# Tuning a minibinder against HndA

The starting binder covered a largely helical face of HndA, a subunit of a bacterial NADP-reducing hydrogenase. This surface combined exposed lysines, a nonpolar patch of isoleucine, proline and aromatic rings, and a polar stretch of glutamines and aspartate.

Target sequence: MRVQRLPQKLAQTGPSEQVDLNLLDPLIDKYKNKKGNMIPLLQGTQDIYGYLPRAAFEKIAHETGLQLNDMFGVATFYAQFRLKPVGKNIVKVCHGTACHVQNATKITESLEETLGVKDGETTDDMLFTLESVACLGCCSLAPVMMIGDETYGNLDGKKASRIVKDIRRSEQN

Starting minibinder, 70 residues: GVVREFIDLMRRGIDRGASLEELMDLAVDFMEENPDVPKATYHRIWQLFYQLREVYKRNGDFEAFFRANQ

Here is the predicted structure of the unmutated complex.
Amino acid sequence: MRVQRLPQKLAQTGPSEQVDLNLLDPLIDKYKNKKGNMIPLLQGTQDIYGYLPRAAFEKIAHETGLQLNDMFGVATFYAQFRLKPVGKNIVKVCHGTACHVQNATKITESLEETLGVKDGETTDDMLFTLESVACLGCCSLAPVMMIGDETYGNLDGKKASRIVKDIRRSEQN
Amino acid sequence: GVVREFIDLMRRGIDRGASLEELMDLAVDFMEENPDVPKATYHRIWQLFYQLREVYKRNGDFEAFFRANQ
Repeated sequence: MRVQRLPQKLAQTGPSEQVDLNLLDPLIDKYKNKKGNMIPLLQGTQDIYGYLPRAAFEKIAHETGLQLNDMFGVATFYAQFRLKPVGKNIVKVCHGTACHVQNATKITESLEETLGVKDGETTDDMLFTLESVACLGCCSLAPVMMIGDETYGNLDGKKASRIVKDIRRSEQN
Repeated sequence: GVVREFIDLMRRGIDRGASLEELMDLAVDFMEENPDVPKATYHRIWQLFYQLREVYKRNGDFEAFFRANQ
């Protein structure tokens, strides 16, 4: 028996632990009685939340009998699994050649200030992850950013800031 | 071997137009029918499935995937 460093108290303390675990119920019901259910359960969990919340590990373990230590071992073995939260909205600012000429750095700086995070980080409210990417293939729209499937072009810092503020208000209500 | 059988199963699923959910179900059933595979084989099969899943999601080249894993 291998018991690892995931005690119940630590699993309950982070902002990421406030996910809606009821979304797991159909996934768990589908796979809980199948042998070799580890990967389907972990992949399905990540499909729901974008990453693997600690509370999800605990719920799955309790309902399926899988050992937390084994689940964590599998999640860390396979590179596709994310153990850290990503924001609901991943903001990708293009820093390709066309966007560079159009001041993409000012876009990123405005978003860092508006969101309160550095490039590459996730907001404390779990709504945004900020990224810089090399090219989005939208040079005619420069400066450009993408949030999910939506593309926002002809940006300046003020427009970019307003877009994420509007999303934040919409998501917090 | 067992890995080759898995790859053939996935190819047949792709050729018949299986959805990603159907491919996952086939993979789970395959692993239930092969409970005694060595741990390294277990991990290899799931790594192959993950790679196939990424090709599927990006509308990628399945023939290149299968050719690379023959």

All structures and binding outcomes described here were computed, and none was measured.

On binder helix 2, Glu21 and Asp25 formed salt bridges with target Lys30, Asp29 paired with target Lys34, and Met24 and Val28 rested against target Pro40. On binder helix 3, His43, Trp46 and Gln47 gathered around target Tyr78, Tyr50 met target Gln80, and Arg53 paired with target Asp47. Each design was made from, and compared with, the best one so far, called the parent.

## Design 1: Q47F

Carrying Q47F, the modelled complex appeared less stable than the parent's. Binder Gln47, on helix 3, had leaned against target Tyr78. A phenyl ring can in principle stack with a tyrosine, but the variant could not be placed reliably on the target, so there were no contacts to explain the loss. The starting design remained the parent.

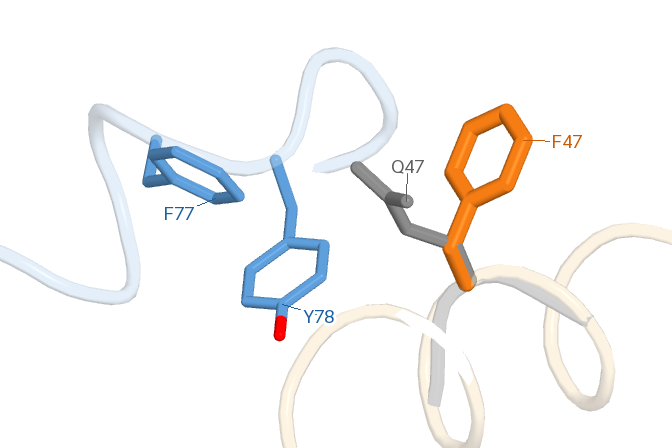
Q47F laid onto the parent's pose near target Phe77 and Tyr78, with the old side chain gray, the new one orange and target residues blue. Only one of the repeated predictions is pictured each time, with dashes for its possible hydrogen bonds; the text goes by what most predictions agree on, which may be fewer bonds.

## Design 2: Q47F/R58F

The binder bearing Q47F/R58F was predicted to stick to the target better than the parent. On binder helix 3, Arg58 had made no lasting contact, whereas Phe58 settled against target Cys135, Cys138 and Met146. Binder Phe47 only grazed target Tyr78, and binder Met24 picked up target Gln43. Since Q47F alone had lost ground, the gain pointed to Phe58, whose ring probably suited those polarizable, sulfur-bearing side chains. Both changes were carried forward.

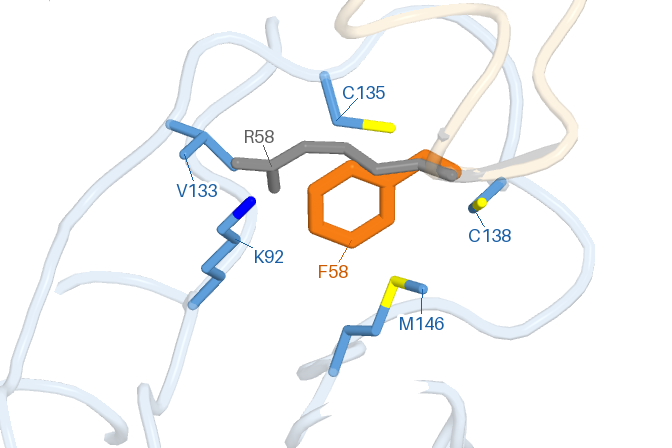
R58F, with the old binder laid onto the new pose, near target Lys92, Val133, Cys135, Cys138 and Met146.

## Design 3: E21I/F65I

Against the parent, the E21I/F65I variant lost on predicted affinity. On binder helix 2, Ile21 merely brushed target Lys30, where glutamate had formed a salt bridge. On helix 4, Ile65 reached target Cys135, whereas Phe65 had lacked a steady partner. The lost charge pair may have outweighed the new contact, but the two changes could not be separated. Neither was kept.

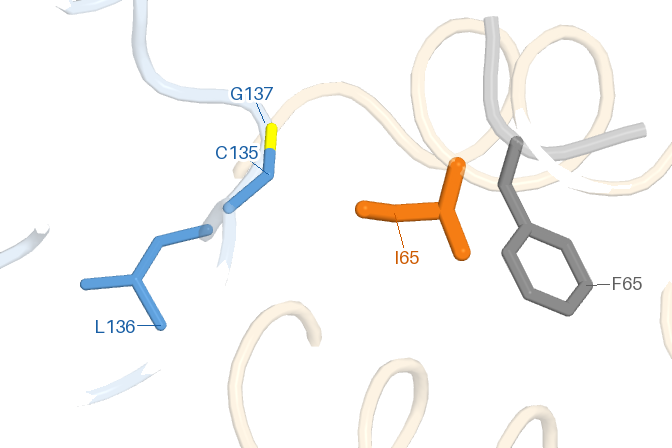
F65I beside target Cys135, Leu136 and Gly137.

## Design 4: W46F/R53L

Variant W46F/R53L had far lower computed affinity than the parent. Binder Trp46 had spanned target Ile39, Pro40 and Tyr78, while binder Arg53 had lain along target Gln43 and paired with Asp47. No trustworthy bound arrangement emerged for the variant. Shrinking the ring and removing the charge plausibly weakened two supports of helix 3 at once, in unknown shares. The parent stayed.

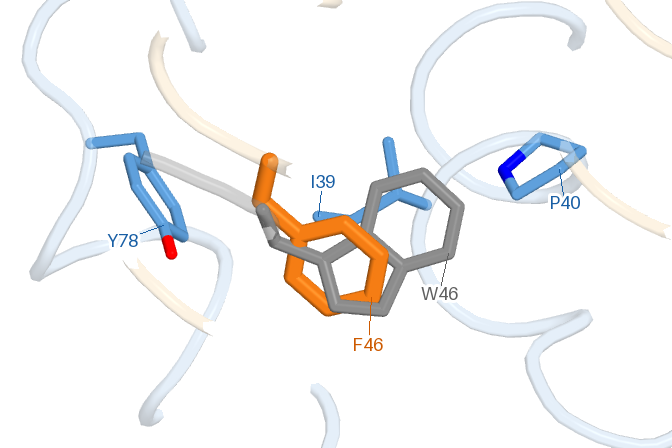
W46F with target Ile39, Pro40 and Tyr78.

## Design 5: F47M/R53N

For predicted binding, F47M/R53N was detrimental. Binder Met47 met target Tyr78 more fully than phenylalanine had, and binder Tyr50 gained target Ile39, Tyr78 and Phe81. However, the short, neutral Asn53 lost the arginine's hold on target Gln43 and Asp47. The added packing apparently did not make up for that, although neither change was tested alone. Both were dropped.

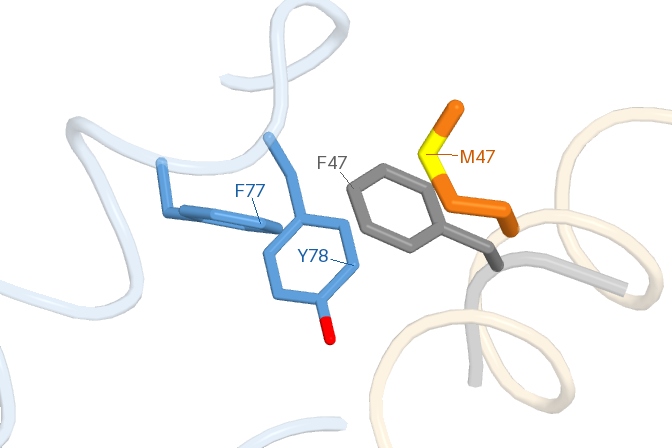
F47M next to target Phe77 and Tyr78.

## Design 6: F58L

With F58L, the predicted complex looked less stable than the parent's. Binder Leu58 still touched target Cys138 and Met146, but it gave up Cys135 and met Thr151 instead. Nonpolar character alone seemed insufficient here, perhaps because a short, branched side chain could not span the same patch. Phe58 was retained.

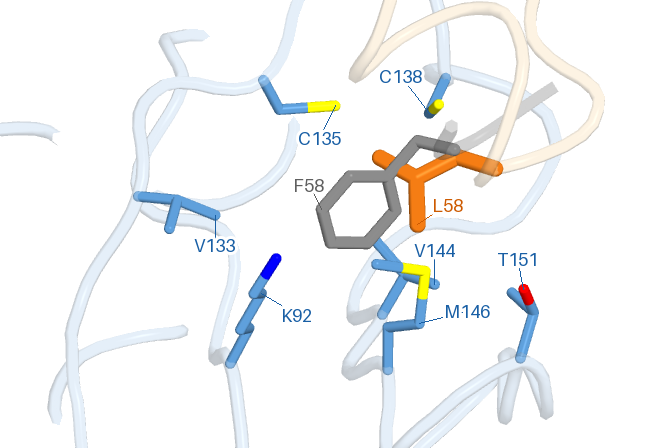
F58L among target residues including Cys135, Cys138, Met146 and Thr151.

## Design 7: R53E

The binder bearing R53E was expected to hold the target less well than the parent. Binder Glu53 found a hydrogen bond to target Gln80, but it put a negative charge beside target Asp47, the arginine's former salt-bridge partner, and no longer rested on target Gln43. Turning attraction into repulsion probably contributed to the loss. The change was discarded.

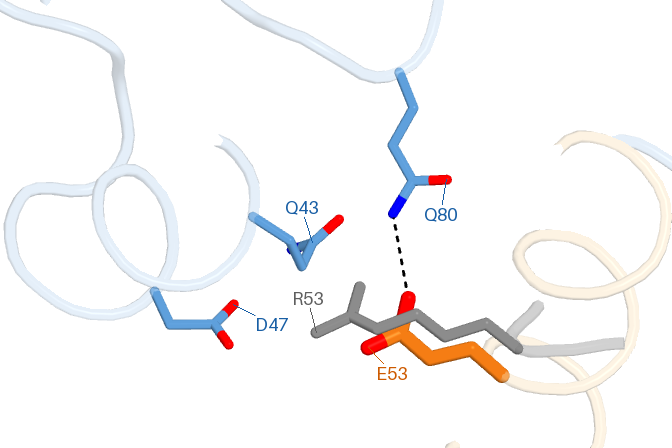
R53E with target Gln43, Asp47 and Gln80.

## Design 8: R53K

Against the parent, the R53K variant lost on computed affinity. Binder Lys53 preserved the salt bridge to target Asp47 but not the contact with target Gln43. The interface also shifted: among other differences, binder Tyr42 gained target Gly36 and Ile39, while binder His43 left target Phe77 and binder Trp46 left target Tyr78. Arginine's broad, flat guanidinium group seemed to offer something beyond charge, and it stayed.

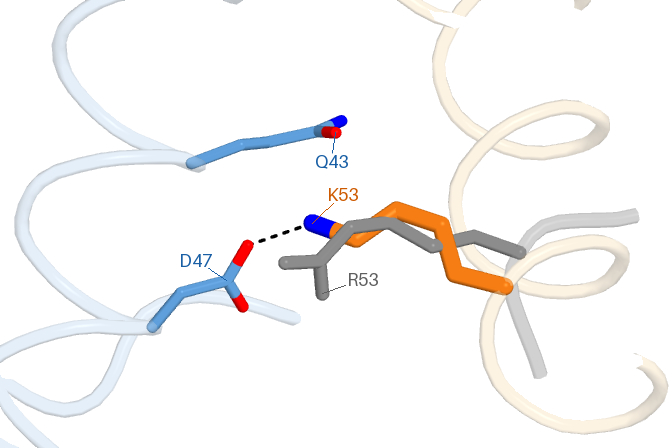
R53K beside target Gln43 and Asp47.

## Design 9: E21F

Variant E21F showed much lower predicted affinity than the parent. It replaced the binder carboxylate that had paired with target Lys30 by a bulky, uncharged ring, and the binder no longer took up a dependable position. The ring may have fitted this polar site poorly, but the missing salt bridge alone did not clearly explain so large a drop. Glu21 was kept.

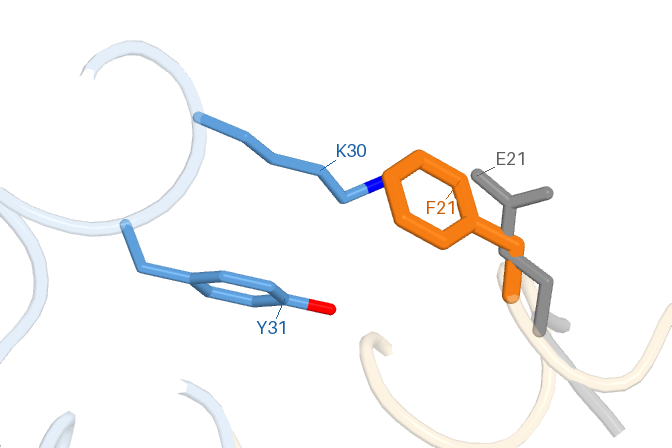
E21F near target Lys30 and Tyr31.

## Design 10: Y50F

For modelled binding, Y50F was strongly beneficial. Binder Tyr50, in the middle of helix 3, had touched only target Gln80. Phe50 kept that contact and also nestled against target Ile39, Tyr78 and Phe81. Burying a hydroxyl without a hydrogen-bond partner is costly, so removing it probably let the ring enter this nonpolar pocket. The gain came even though binder Val28 lost target Tyr31 and binder Trp46 lost target Pro40. This design became the parent.

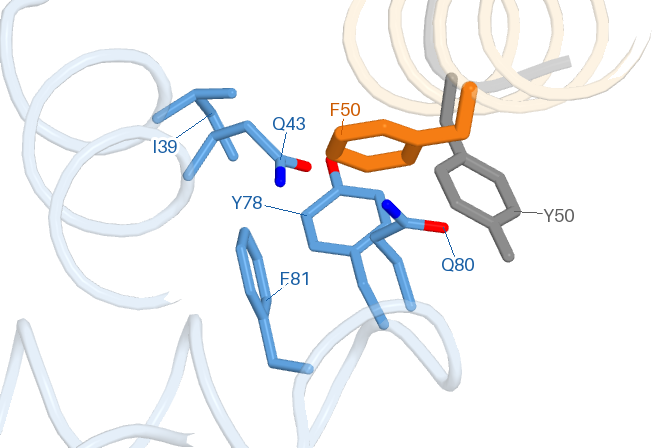
Y50F with target Ile39, Gln43, Tyr78, Gln80 and Phe81.

## Design 11: F47N

Carrying F47N, the computed complex appeared about as stable as the parent's. In the current parent, binder Phe47 lay against target Phe77 and Tyr78, and Asn47 kept only the latter. Binder His43 gained packing with target Tyr78, while binder Phe58 lost target Val144. That a small amide could stand in suggested the ring at position 47 contributed little. The parent was unchanged.

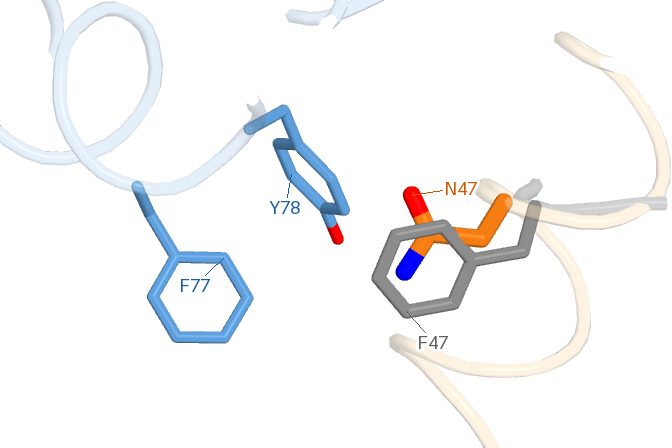
F47N beside target Phe77 and Tyr78.

## Design 12: F50V

The binder bearing F50V was predicted to stick far worse than the parent. Binder Val50 reached only target Gln80, leaving Ile39, Tyr78 and Phe81. Binder Val28 and Trp46 regained target Tyr31 and Pro40, respectively, without making up the difference. Valine, though nonpolar, was probably too short to fill the pocket. Phe50 stayed.

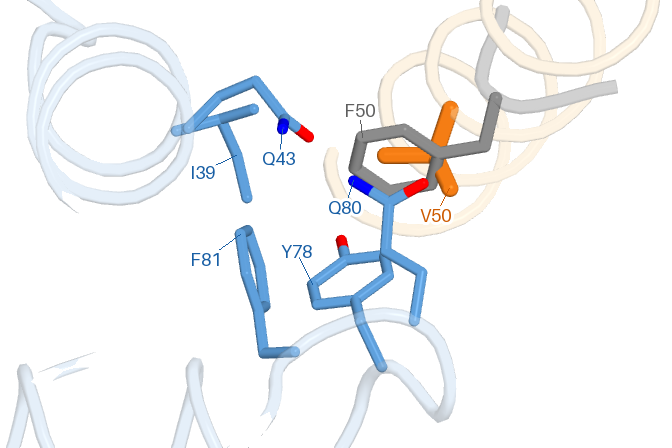
F50V with target Ile39, Gln43, Tyr78, Gln80 and Phe81.

## Design 13: E21V/D25E

Against the parent, the E21V/D25E variant roughly tied on predicted affinity. Binder Val21 gave up the salt bridge and scarcely reached target Lys30. Binder Glu25 kept its own bridge to that lysine and also lay along it, though without the aspartate's hydrogen bond to target Tyr31. Binder Phe58 lost target Val144. One well-placed acid may have been enough for the lysine. The changes were not adopted.

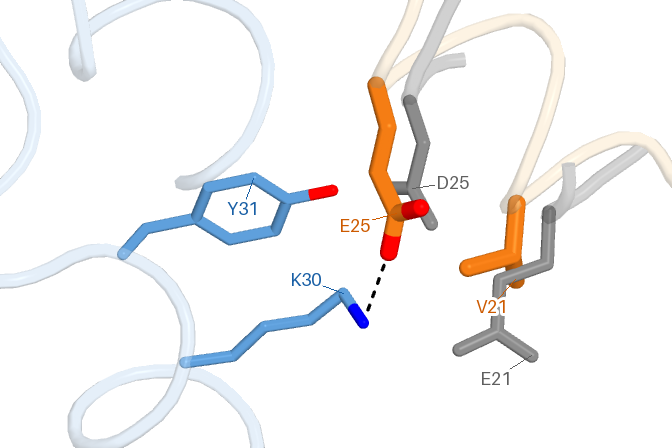
E21V and D25E near target Lys30 and Tyr31.

## Design 14: E32Y/F50N

Variant E32Y/F50N had far lower modelled affinity than the parent. Binder Glu32, on helix 2, had rested on target Lys35 and hydrogen-bonded to its backbone, while binder Phe50 had filled the nonpolar pocket. The variant's placement was too uncertain to read contacts from. A small polar residue at position 50 was a likely liability, given design 12, but E32Y could also have contributed. Neither was kept.

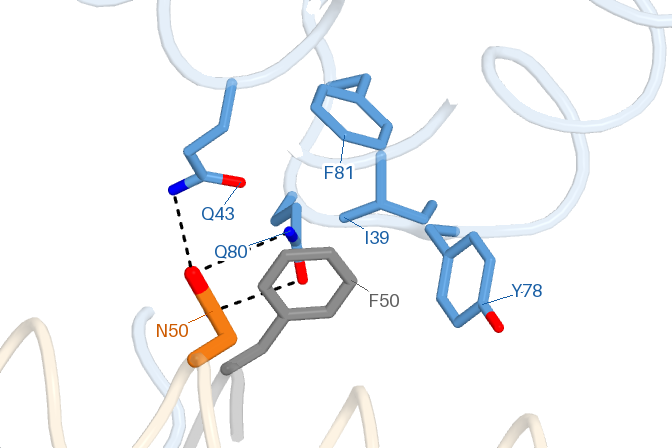
F50N with target Ile39, Gln43, Tyr78, Gln80 and Phe81.

## Design 15: V55T/K57L

For computed binding, V55T/K57L was beneficial. On binder helix 3, Lys57 had sat near the like-charged target Lys92, whereas Leu57 lay against target Met146. Binder position 55 moved from target Leu136 to Cys135 on becoming threonine. Binder His43, Glu54 and Phe65 also gained packing with target Tyr78, Val133 and Leu136, respectively. Exchanging repulsion for a nonpolar contact was a plausible reason, although neither change was isolated. The pair was carried forward.

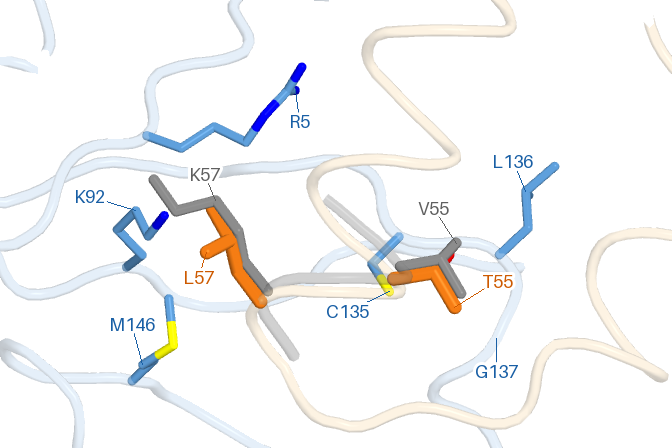
V55T and K57L among target residues including Lys92, Cys135, Leu136 and Met146.

## Design 16: F50Y/D61S

With F50Y/D61S, the predicted complex looked far less stable than the parent's. With its hydroxyl restored, binder residue 50 again touched only target Gln80. In a binder loop, Ser61 lost the backbone-to-backbone hydrogen bond that Asp61 had made with target Gly137, and binder Glu54, Phe58 and Phe65 each shed some packing. The retreat from the pocket mirrored design 10, though D61S may have added to the cost. The parent stayed.

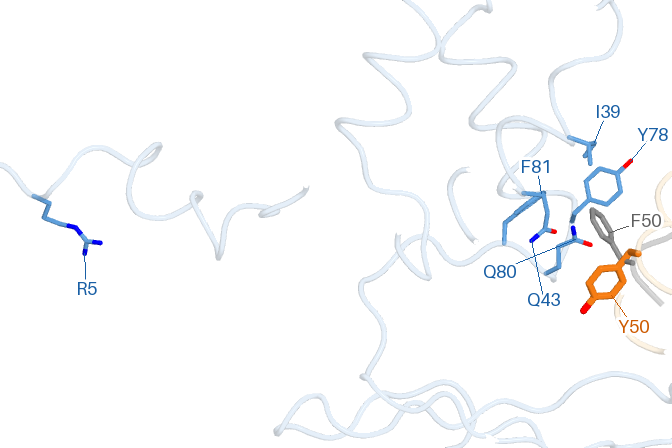
F50Y with target residues including Ile39, Tyr78, Gln80 and Phe81.

## Design 17: H43Q

The binder bearing H43Q was expected to stick about as well as the parent. Binder His43, on helix 3, had contacted target Phe77 and Tyr78 and hydrogen-bonded to the latter. The glutamine kept only the Phe77 contact. That hydrogen bond apparently added little, perhaps because water could replace it. His43 was retained.

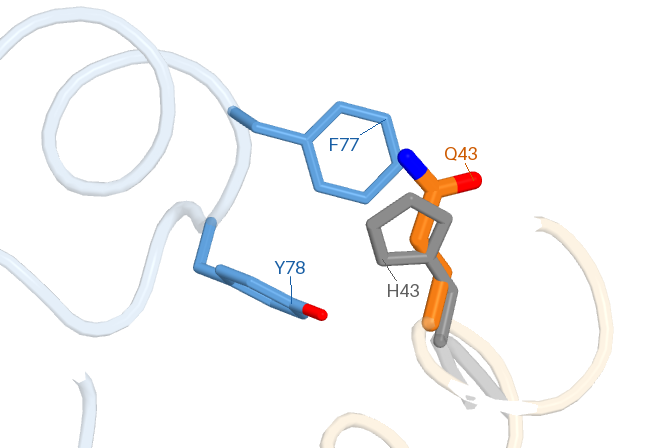
H43Q next to target Phe77 and Tyr78.

## Design 18: F58M

Against the parent, the F58M variant came out about even on predicted affinity. Like the phenylalanine, binder Met58 touched target Lys92, Cys94, Val133, Cys135, Cys138 and Met146, though it missed Val144 and Met145. Binder His43 lost its packing with target Tyr78. Unlike leucine in an earlier parent, the long, flexible methionine kept target Cys135, suggesting that reach mattered more than aromaticity. The parent was kept.

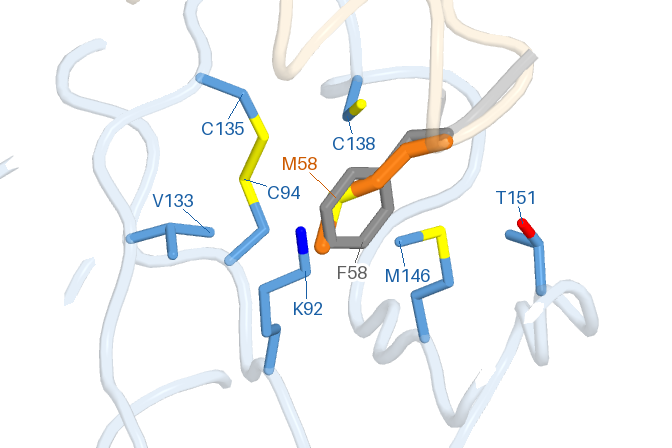
F58M among target Lys92, Cys94, Val133, Cys135, Cys138, Met146 and Thr151.

## The final design

Design 15 was the best overall. It differed from the start by Q47F/Y50F/V55T/K57L/R58F and was predicted to bind far better, with a confidently modelled interface.

Final sequence: GVVREFIDLMRRGIDRGASLEELMDLAVDFMEENPDVPKATYHRIWFLFFQLRETYLFNGDFEAFFRANQ

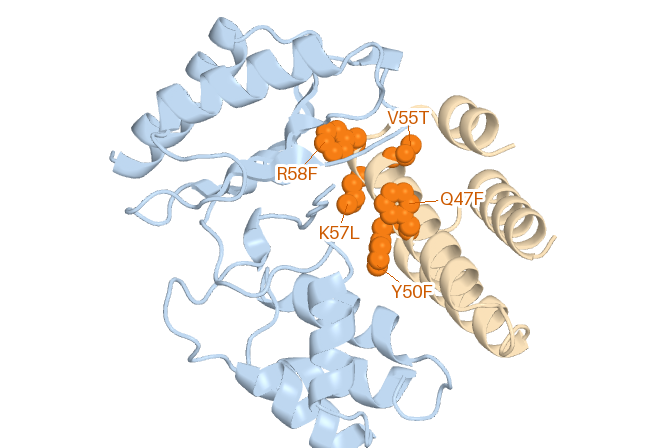
The whole final complex, with the target pale blue, the binder pale orange and side chains that differ from the start as orange spheres.

## What HndA wanted from a binder

The predictions favored two nonpolar anchors on binder helix 3. Position 50 did best as phenylalanine, seated against target Ile39, Tyr78 and Phe81, while tyrosine and valine fared far worse. Position 58 suited phenylalanine or methionine, which spanned target Cys135, Cys138 and Met146, over leucine or arginine. Between them, binder position 53 favored arginine, which both paired with target Asp47 and lay along target Gln43. Even lysine fell short.

Binder Thr55 and Leu57 helped as a pair, while positions 43 and 47 tolerated glutamine and asparagine, respectively. Binder Glu32, Trp46 and Asp61 were replaced only in double changes that fared badly, so keeping them was the cautious choice. Helix 2 met the target's lysines with acids, and the loss of Glu21 was tolerated only as valine alongside Glu25.

The predictions argued against a bulky ring at binder position 21, an acid facing target Asp47, possibly a positive charge beside target Lys92, and above all a smaller or more polar side chain in place of binder Phe50.